Researcher: The target is a DUF86 domain-containing protein from the DPANN group.

Target sequence: MSEGKQKTILRELYEGLRQFCEAIGYQKGYQFLDHESITFFLDDILKENSIATKFDRYRKLRNGINYYGNELLIETTKEALSEIPRIIGLLRKYLGD

Starting binder: MSEEEELEKIQKEFDKQFEELKAAFEKVEEVEDEEEKKKLKKKLKKKVKFFFEKAMEFFKEFAKLL

The predicted pose of the binder on its target:
Amino acid sequence: MSEGKQKTILRELYEGLRQFCEAIGYQKGYQFLDHESITFFLDDILKENSIATKFDRYRKLRNGINYYGNELLIETTKEALSEIPRIIGLLRKYLGD
Amino acid sequence: MSEEEELEKIQKEFDKQFEELKAAFEKVEEVEDEEEKKKLKKKLKKKVKFFFEKAMEFFKEFAKLL
């Protein structure tokens, strides 16, 4: 797998995670002007410190790839492919009543 | 259909569902009538549940790339 394809996969994984977190926020009456605000929502509103920390790491990783030309190891992409769906599964409990 | 074309289709469907969900939220904020707003909030909750299922499908397809 080429590095360009790995960056594309990571970008899409991050965007999917971000969109899902925003969807939970929308259900709870929150709207986000930037992605960093999502980190605070996860941490301060949902009280999900571990998830918030991981989201923030992926946000910064994606920014590094997009804006600073940072390289991406295949192991990082493999970790994201495993971890991001698990995070979304953990957030399932916040899907509304 | 190639693996990449299938993933693009799934990605586009996921993005479409998110945009519909965002529009639903914006409609809730826009409406002033409390009974209509309550009805729209129920629809928004259903869209979020559907979006969760689309997200899990999306990530399962991406997992096949590795």

Modeller: All the structures and binding changes here are computed predictions, not measurements.

Researcher: How does the F25L mutant compare in affinity with the starting binder, our first template?

Modeller: It is predicted to fall far short. F25, in the binder's first helix, lies against the target's Y26, G29 and Q31. With leucine, no reliable bound arrangement emerges, suggesting that this template depends on the broad ring.

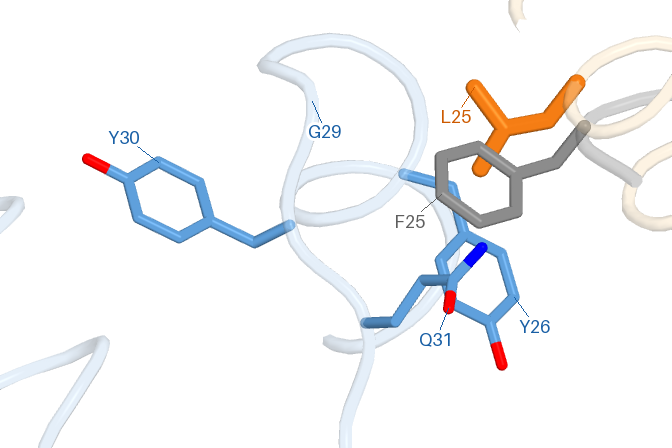
F25L beside target Y26, G29, Y30 and Q31, with the old side chain gray, the new one orange and target residues blue. In every panel, a dashed line is a polar contact in that particular model; the description keeps to bonds found in a majority of the models.

Researcher: Do F14W and L66A together disrupt association?

Modeller: Yes, predicted association weakens. In the first helix, W14 keeps the target's G16 and Q19 and adds a hydrogen bond to Q19. At the binder's tail, alanine retains target L81 but gives up M1, T77 and K78. That lost coverage may outweigh the new bond, though neither substitution is tested alone.

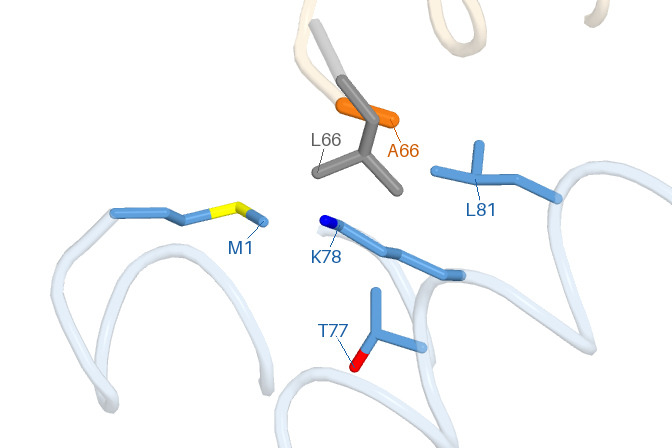
L66A with target M1, T77, K78 and L81.

Researcher: Do F18K and F59M make the binder less effective?

Modeller: Yes, far less effective in the prediction. F18, in the first helix, covers the target's Q19, E22 and Y26, while F59, in the second, sits among L13, G16, I84, P85 and I88. Replacing both rings with flexible chains leaves no dependable placement, and either could be responsible.

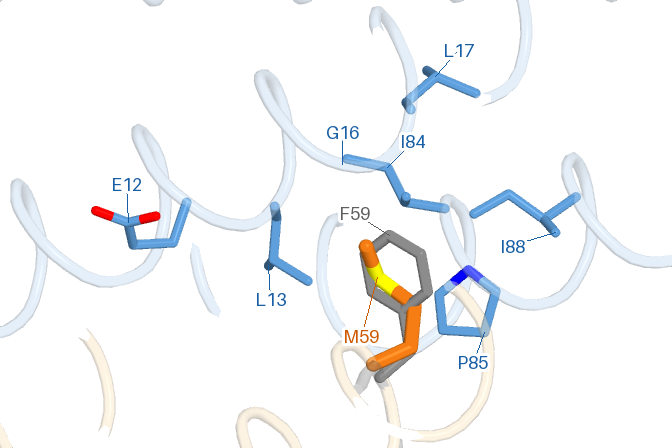
F59M among target E12, L13, G16, L17, I84, P85 and I88.

Researcher: Is F52Y expected to keep, gain or lose binding?

Modeller: It is likely to keep it, and the template stays. This second-helix ring meets the target's F20, I88, R92 and L95 either way, so the added hydroxyl seems tolerated without offering anything.

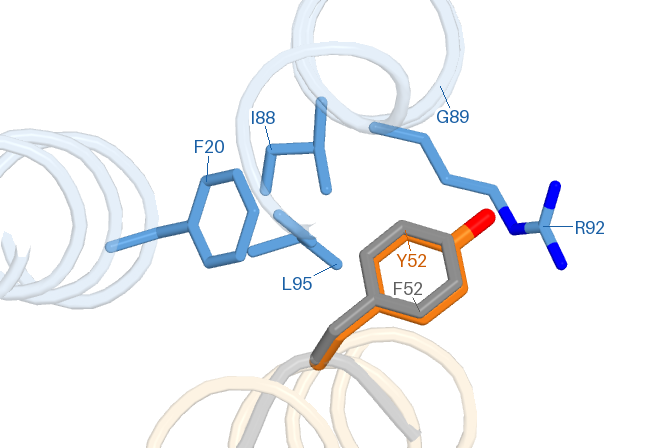
F52Y with target F20, I88, G89, R92 and L95.

Researcher: Do V48I, F52L and A55V cost us any binding?

Modeller: No, predicted binding gains greatly, and this mutant becomes the template. All three lie in the second helix. I48 keeps target A23 and trades Q27 for L95. L52 keeps target F20 and R92 but releases I88 and L95. V55 grazes target G16 and I88, where alanine had no lasting contact. Redistributing hydrophobic bulk may seat the helix better, but no single substitution can take the credit.

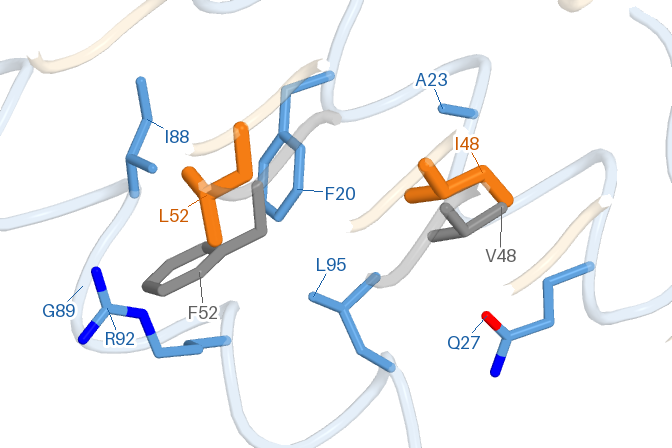
F52L and V48I with target F20, A23, Q27, I88, G89, R92 and L95.

Researcher: How does M56Y compare with that template?

Modeller: It is predicted to outperform it by a wide margin, and is carried forward. Methionine, in the second helix, touches the target's P85 and I88. With tyrosine the binder shifts, and the ring lies against target F20, I88, G89, R92 and L95, hydrogen-bonding to R92. Tyrosine plausibly suits this patch because it covers nonpolar surface while offering a polar group to the arginine.

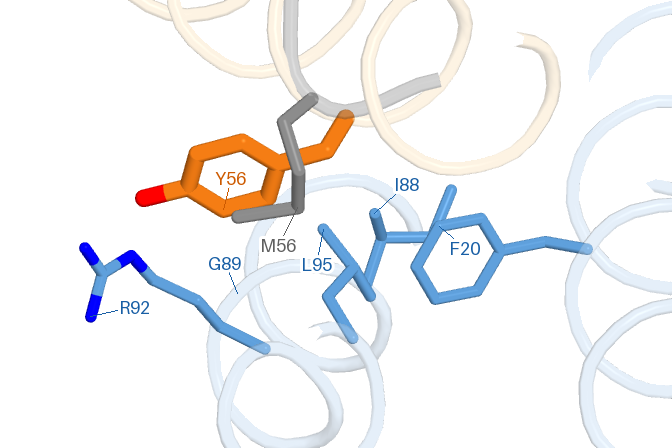
M56Y with target F20, I88, G89, R92 and L95, the old binder overlaid on the new pose.

Researcher: Does Y56V disrupt association?

Modeller: Yes, severely, according to the prediction. Valine still touches the target's F20 and R92 but loses I88, G89, L95 and the hydrogen bond. It is probably too short to span the patch.

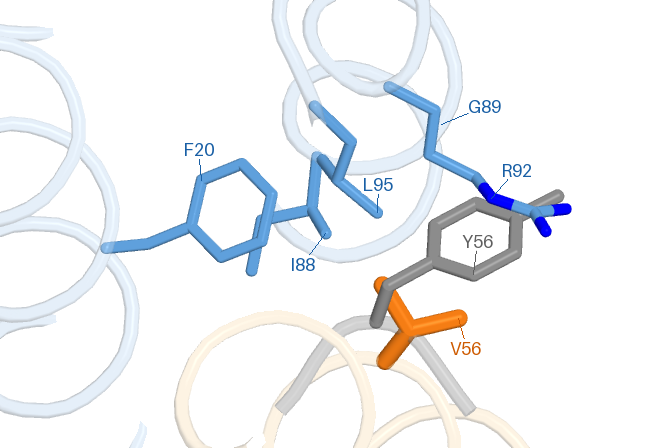
Y56V with target F20, I88, G89, R92 and L95.

Researcher: Do L7Q, F25H and Y56A make the binder less effective?

Modeller: Yes, modelled binding is much weaker. In the first helix, L7 rests against the target's I9, E12 and L13, whereas glutamine only brushes E12. H25 keeps the old ring's partners and hydrogen-bonds to the target's Y30 backbone. A56 retains only target F20 and R92. Given the valine result, losing tyrosine could be enough, though the others may contribute.

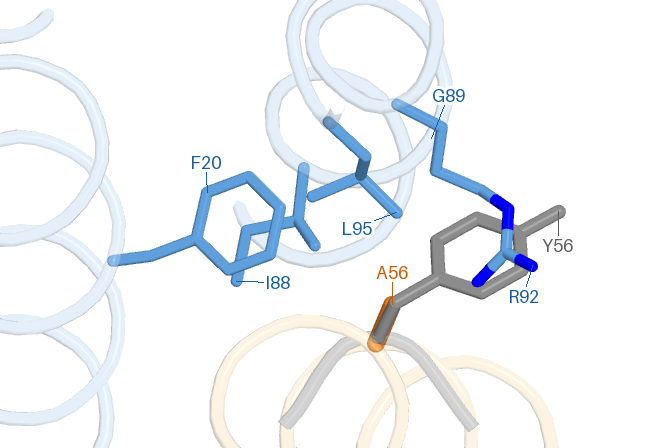
Y56A with target F20, I88, G89, R92 and L95.

Researcher: Should F18K, K22G and Y56F keep, gain or lose binding?

Modeller: They are likely to lose a great deal. The binder shifts, and K18 forms a salt bridge with target E12, keeping Q19 but leaving E22 and Y26. Glycine at 22, also in the first helix, abandons target Y26 and may loosen the helix. F56 meets target P85 and I88 without the bond to R92. This fits a role for the hydroxyl but does not isolate it.

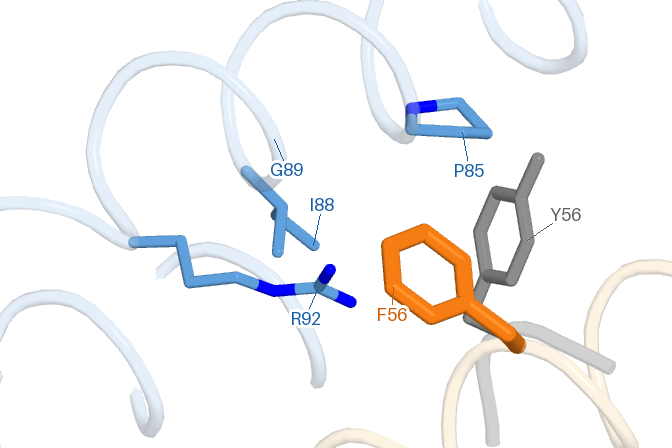
Y56F with target P85, I88, G89 and R92, the old binder overlaid on the new pose.

Researcher: Do F14Y and A63E cost us anything?

Modeller: Yes, the predicted loss is large. Position 14 goes from skimming target Q19 to resting on G16, and position 63, late in the second helix, moves from target P85 to L81. The binder shifts, and its L7 loses target E12 and L13. A charge beside nonpolar surface may be unfavorable, but the tyrosine could also be responsible.

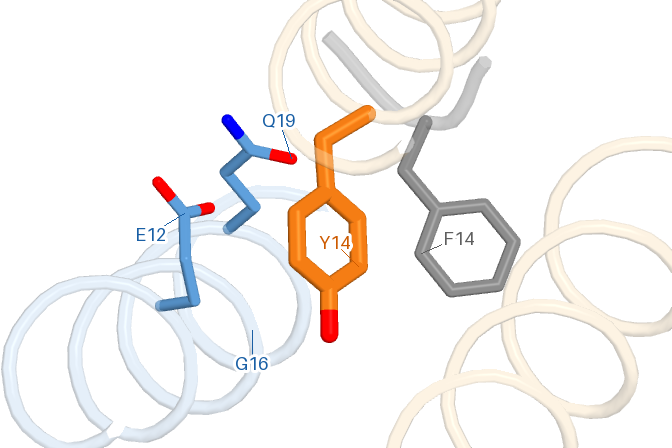
F14Y with target E12, G16 and Q19.

Researcher: How does the mutant with E53K and F59Y compare with the template?

Modeller: It is predicted to outperform it and becomes the new template. In the second helix, E53 hardly reaches target L95, and lysine has no persistent partner. Y59 keeps target P85 and I88 and exchanges G16 for L13, while the binder's E4 and E8 gain contacts. The ring may fit better, or the charge reversal may help indirectly; their effects cannot be separated.

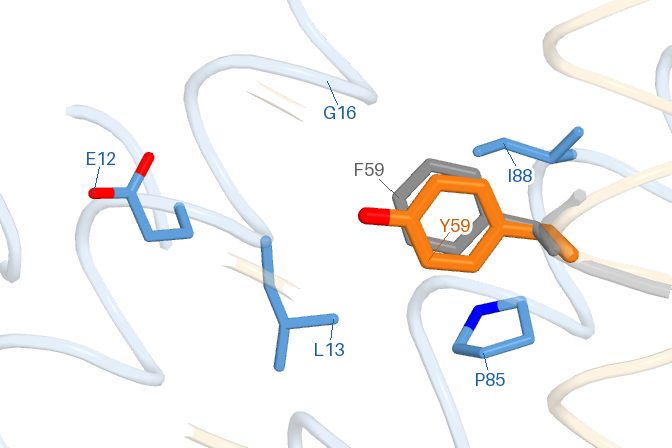
F59Y with target E12, L13, G16, P85 and I88.

Researcher: Does E26Q disrupt association?

Modeller: No, predicted association is essentially unaffected, so the template stays. This first-helix position only grazes target Q31 with either residue, so its charge probably matters little.

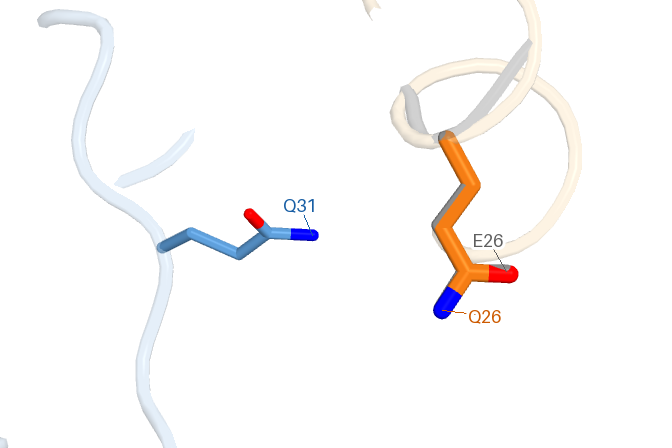
E26Q beside target Q31.

Researcher: Does F51G make the binder less effective?

Modeller: Yes, it is predicted to be far less effective. F51, in the second helix, rests on the target's Q19 and A23, and with glycine no convincing complex emerges. Removing the ring probably leaves a gap, and glycine may also destabilize the helix.

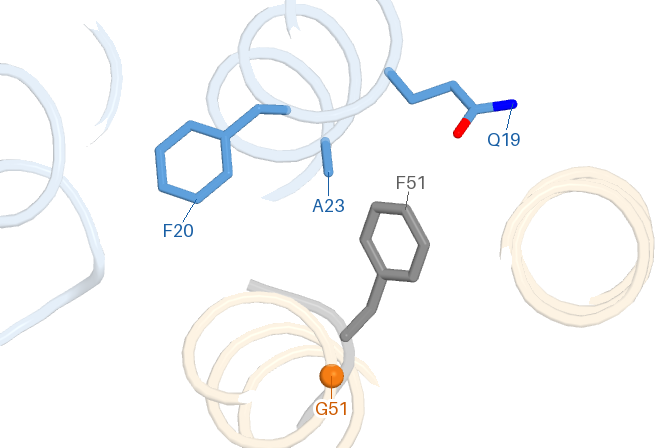
F51G with target Q19, F20 and A23.

Researcher: Are E4A and D15N expected to keep, gain or lose binding?

Modeller: They are likely to keep it, leaving the template unchanged. Both are in the first helix. Alanine touches the target's K5, T8 and I9 just as glutamate does. N15 preserves the hydrogen bond to target Q19 and removes a negative charge near target E15, with no evident benefit.

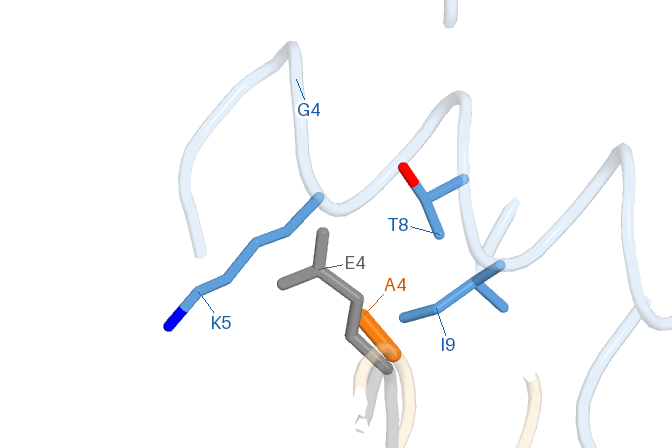
E4A with target G4, K5, T8 and I9.

Researcher: Does E4R cost us anything?

Modeller: No, predicted binding holds, and we keep the template. Arginine meets the same target K5, T8 and I9, so this position appears indifferent to charge.

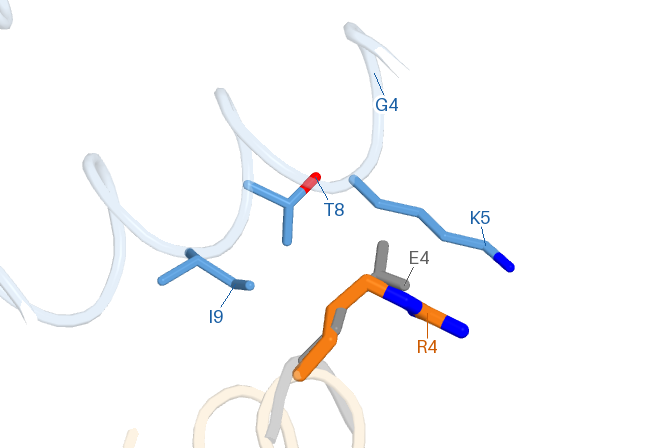
E4R with target G4, K5, T8 and I9.

Researcher: How does F25L compare when made on the present template?

Modeller: It is predicted to match it closely and is not adopted. Leucine keeps target Y26 but loses G29 and Q31. The same substitution is very damaging in the starting binder, so perhaps the remodelled second helix now holds the complex well enough to spare this ring.

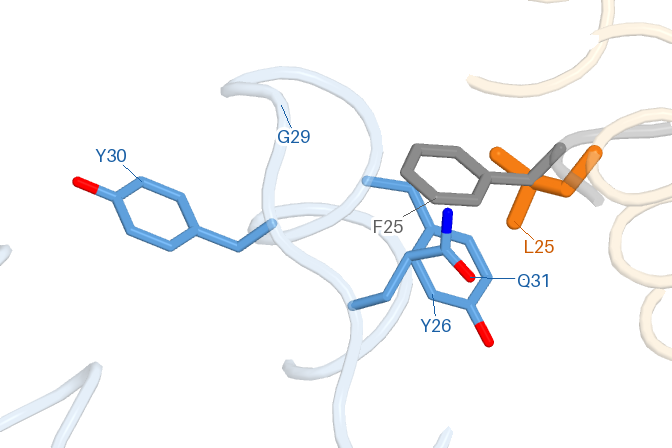
F25L with target Y26, G29, Y30 and Q31.

Researcher: Does L52F disrupt association?

Modeller: Yes, predicted association suffers badly. In this template, L52 nestles among the target's F20, A23, I24 and L95. Phenylalanine keeps only F20 and L95, and the binder's Y56 loses those same residues. A ring at 52, where tyrosine and phenylalanine are interchangeable in the starting binder, now seems to crowd Y56.

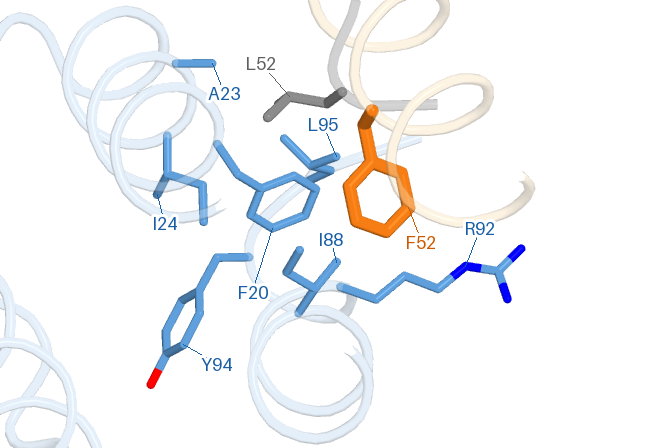
L52F with target F20, A23, I24, I88, R92, Y94 and L95.

Researcher: Does L21I make the binder less effective?

Modeller: No, it is about equally effective in the prediction, and the template stands. This first-helix residue swaps a faint touch on target A23 for contact with Y26, while the binder's F25 loses target G29. These small changes may cancel.

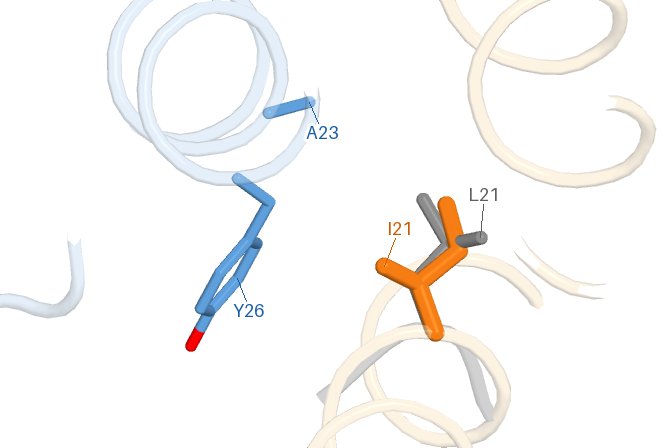
L21I with target A23 and Y26.

Researcher: Should E8S and K22R keep, gain or lose binding?

Modeller: They are likely to keep it, so neither is carried forward. In the first helix, E8 lies against target T8 and the like-charged E12, whereas serine hydrogen-bonds to E12. R22 gives up lysine's contact with target Y26 and approaches the like-charged R18. One repulsion may simply replace another.

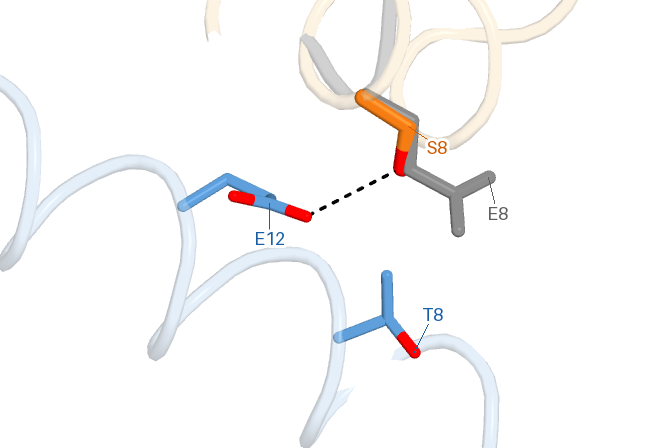
E8S with target T8 and E12.

Researcher: Which design comes out best overall?

Modeller: The template carrying V48I, F52L, E53K, A55V, M56Y and F59Y, which is predicted to bind far better than the starting binder, with a confidently modelled interface.

Final binder: MSEEEELEKIQKEFDKQFEELKAAFEKVEEVEDEEEKKKLKKKLKKKIKFFLKKVYEFYKEFAKLL

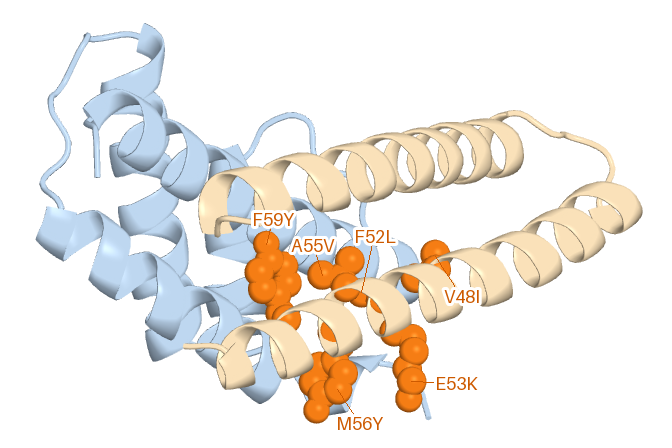
The final complex, with the target pale blue, the binder pale orange and the side chains that differ from the start as orange spheres.

Researcher: What does this target want from a binder?

Modeller: The predictions favor a closely fitted, mostly hydrophobic second helix. They support tyrosine at binder position 56, covering the target's F20, I88, G89 and L95 and hydrogen-bonding to R92, with leucine at 52 leaving it room. They also support keeping phenylalanine at 51, over target Q19 and A23. I48, V55 and Y59 complete this face, although each is supported only in combination.

In the binder's first helix, the favored design keeps L7 against target I9 and L13, and F18 against target Q19, E22 and Y26, though neither is tested alone. Once the second helix is remodelled, positions 4, 21, 25 and 26 tolerate the substitutions tried, and easing charge repulsion at 8 or 15 brings no predicted gain in the pairs tested.

The predictions argue against a small side chain at 56, glycine at 51, and phenylalanine at 52 alongside Y56. They also caution against counting on a new hydrogen bond or salt bridge to make up for lost nonpolar contact.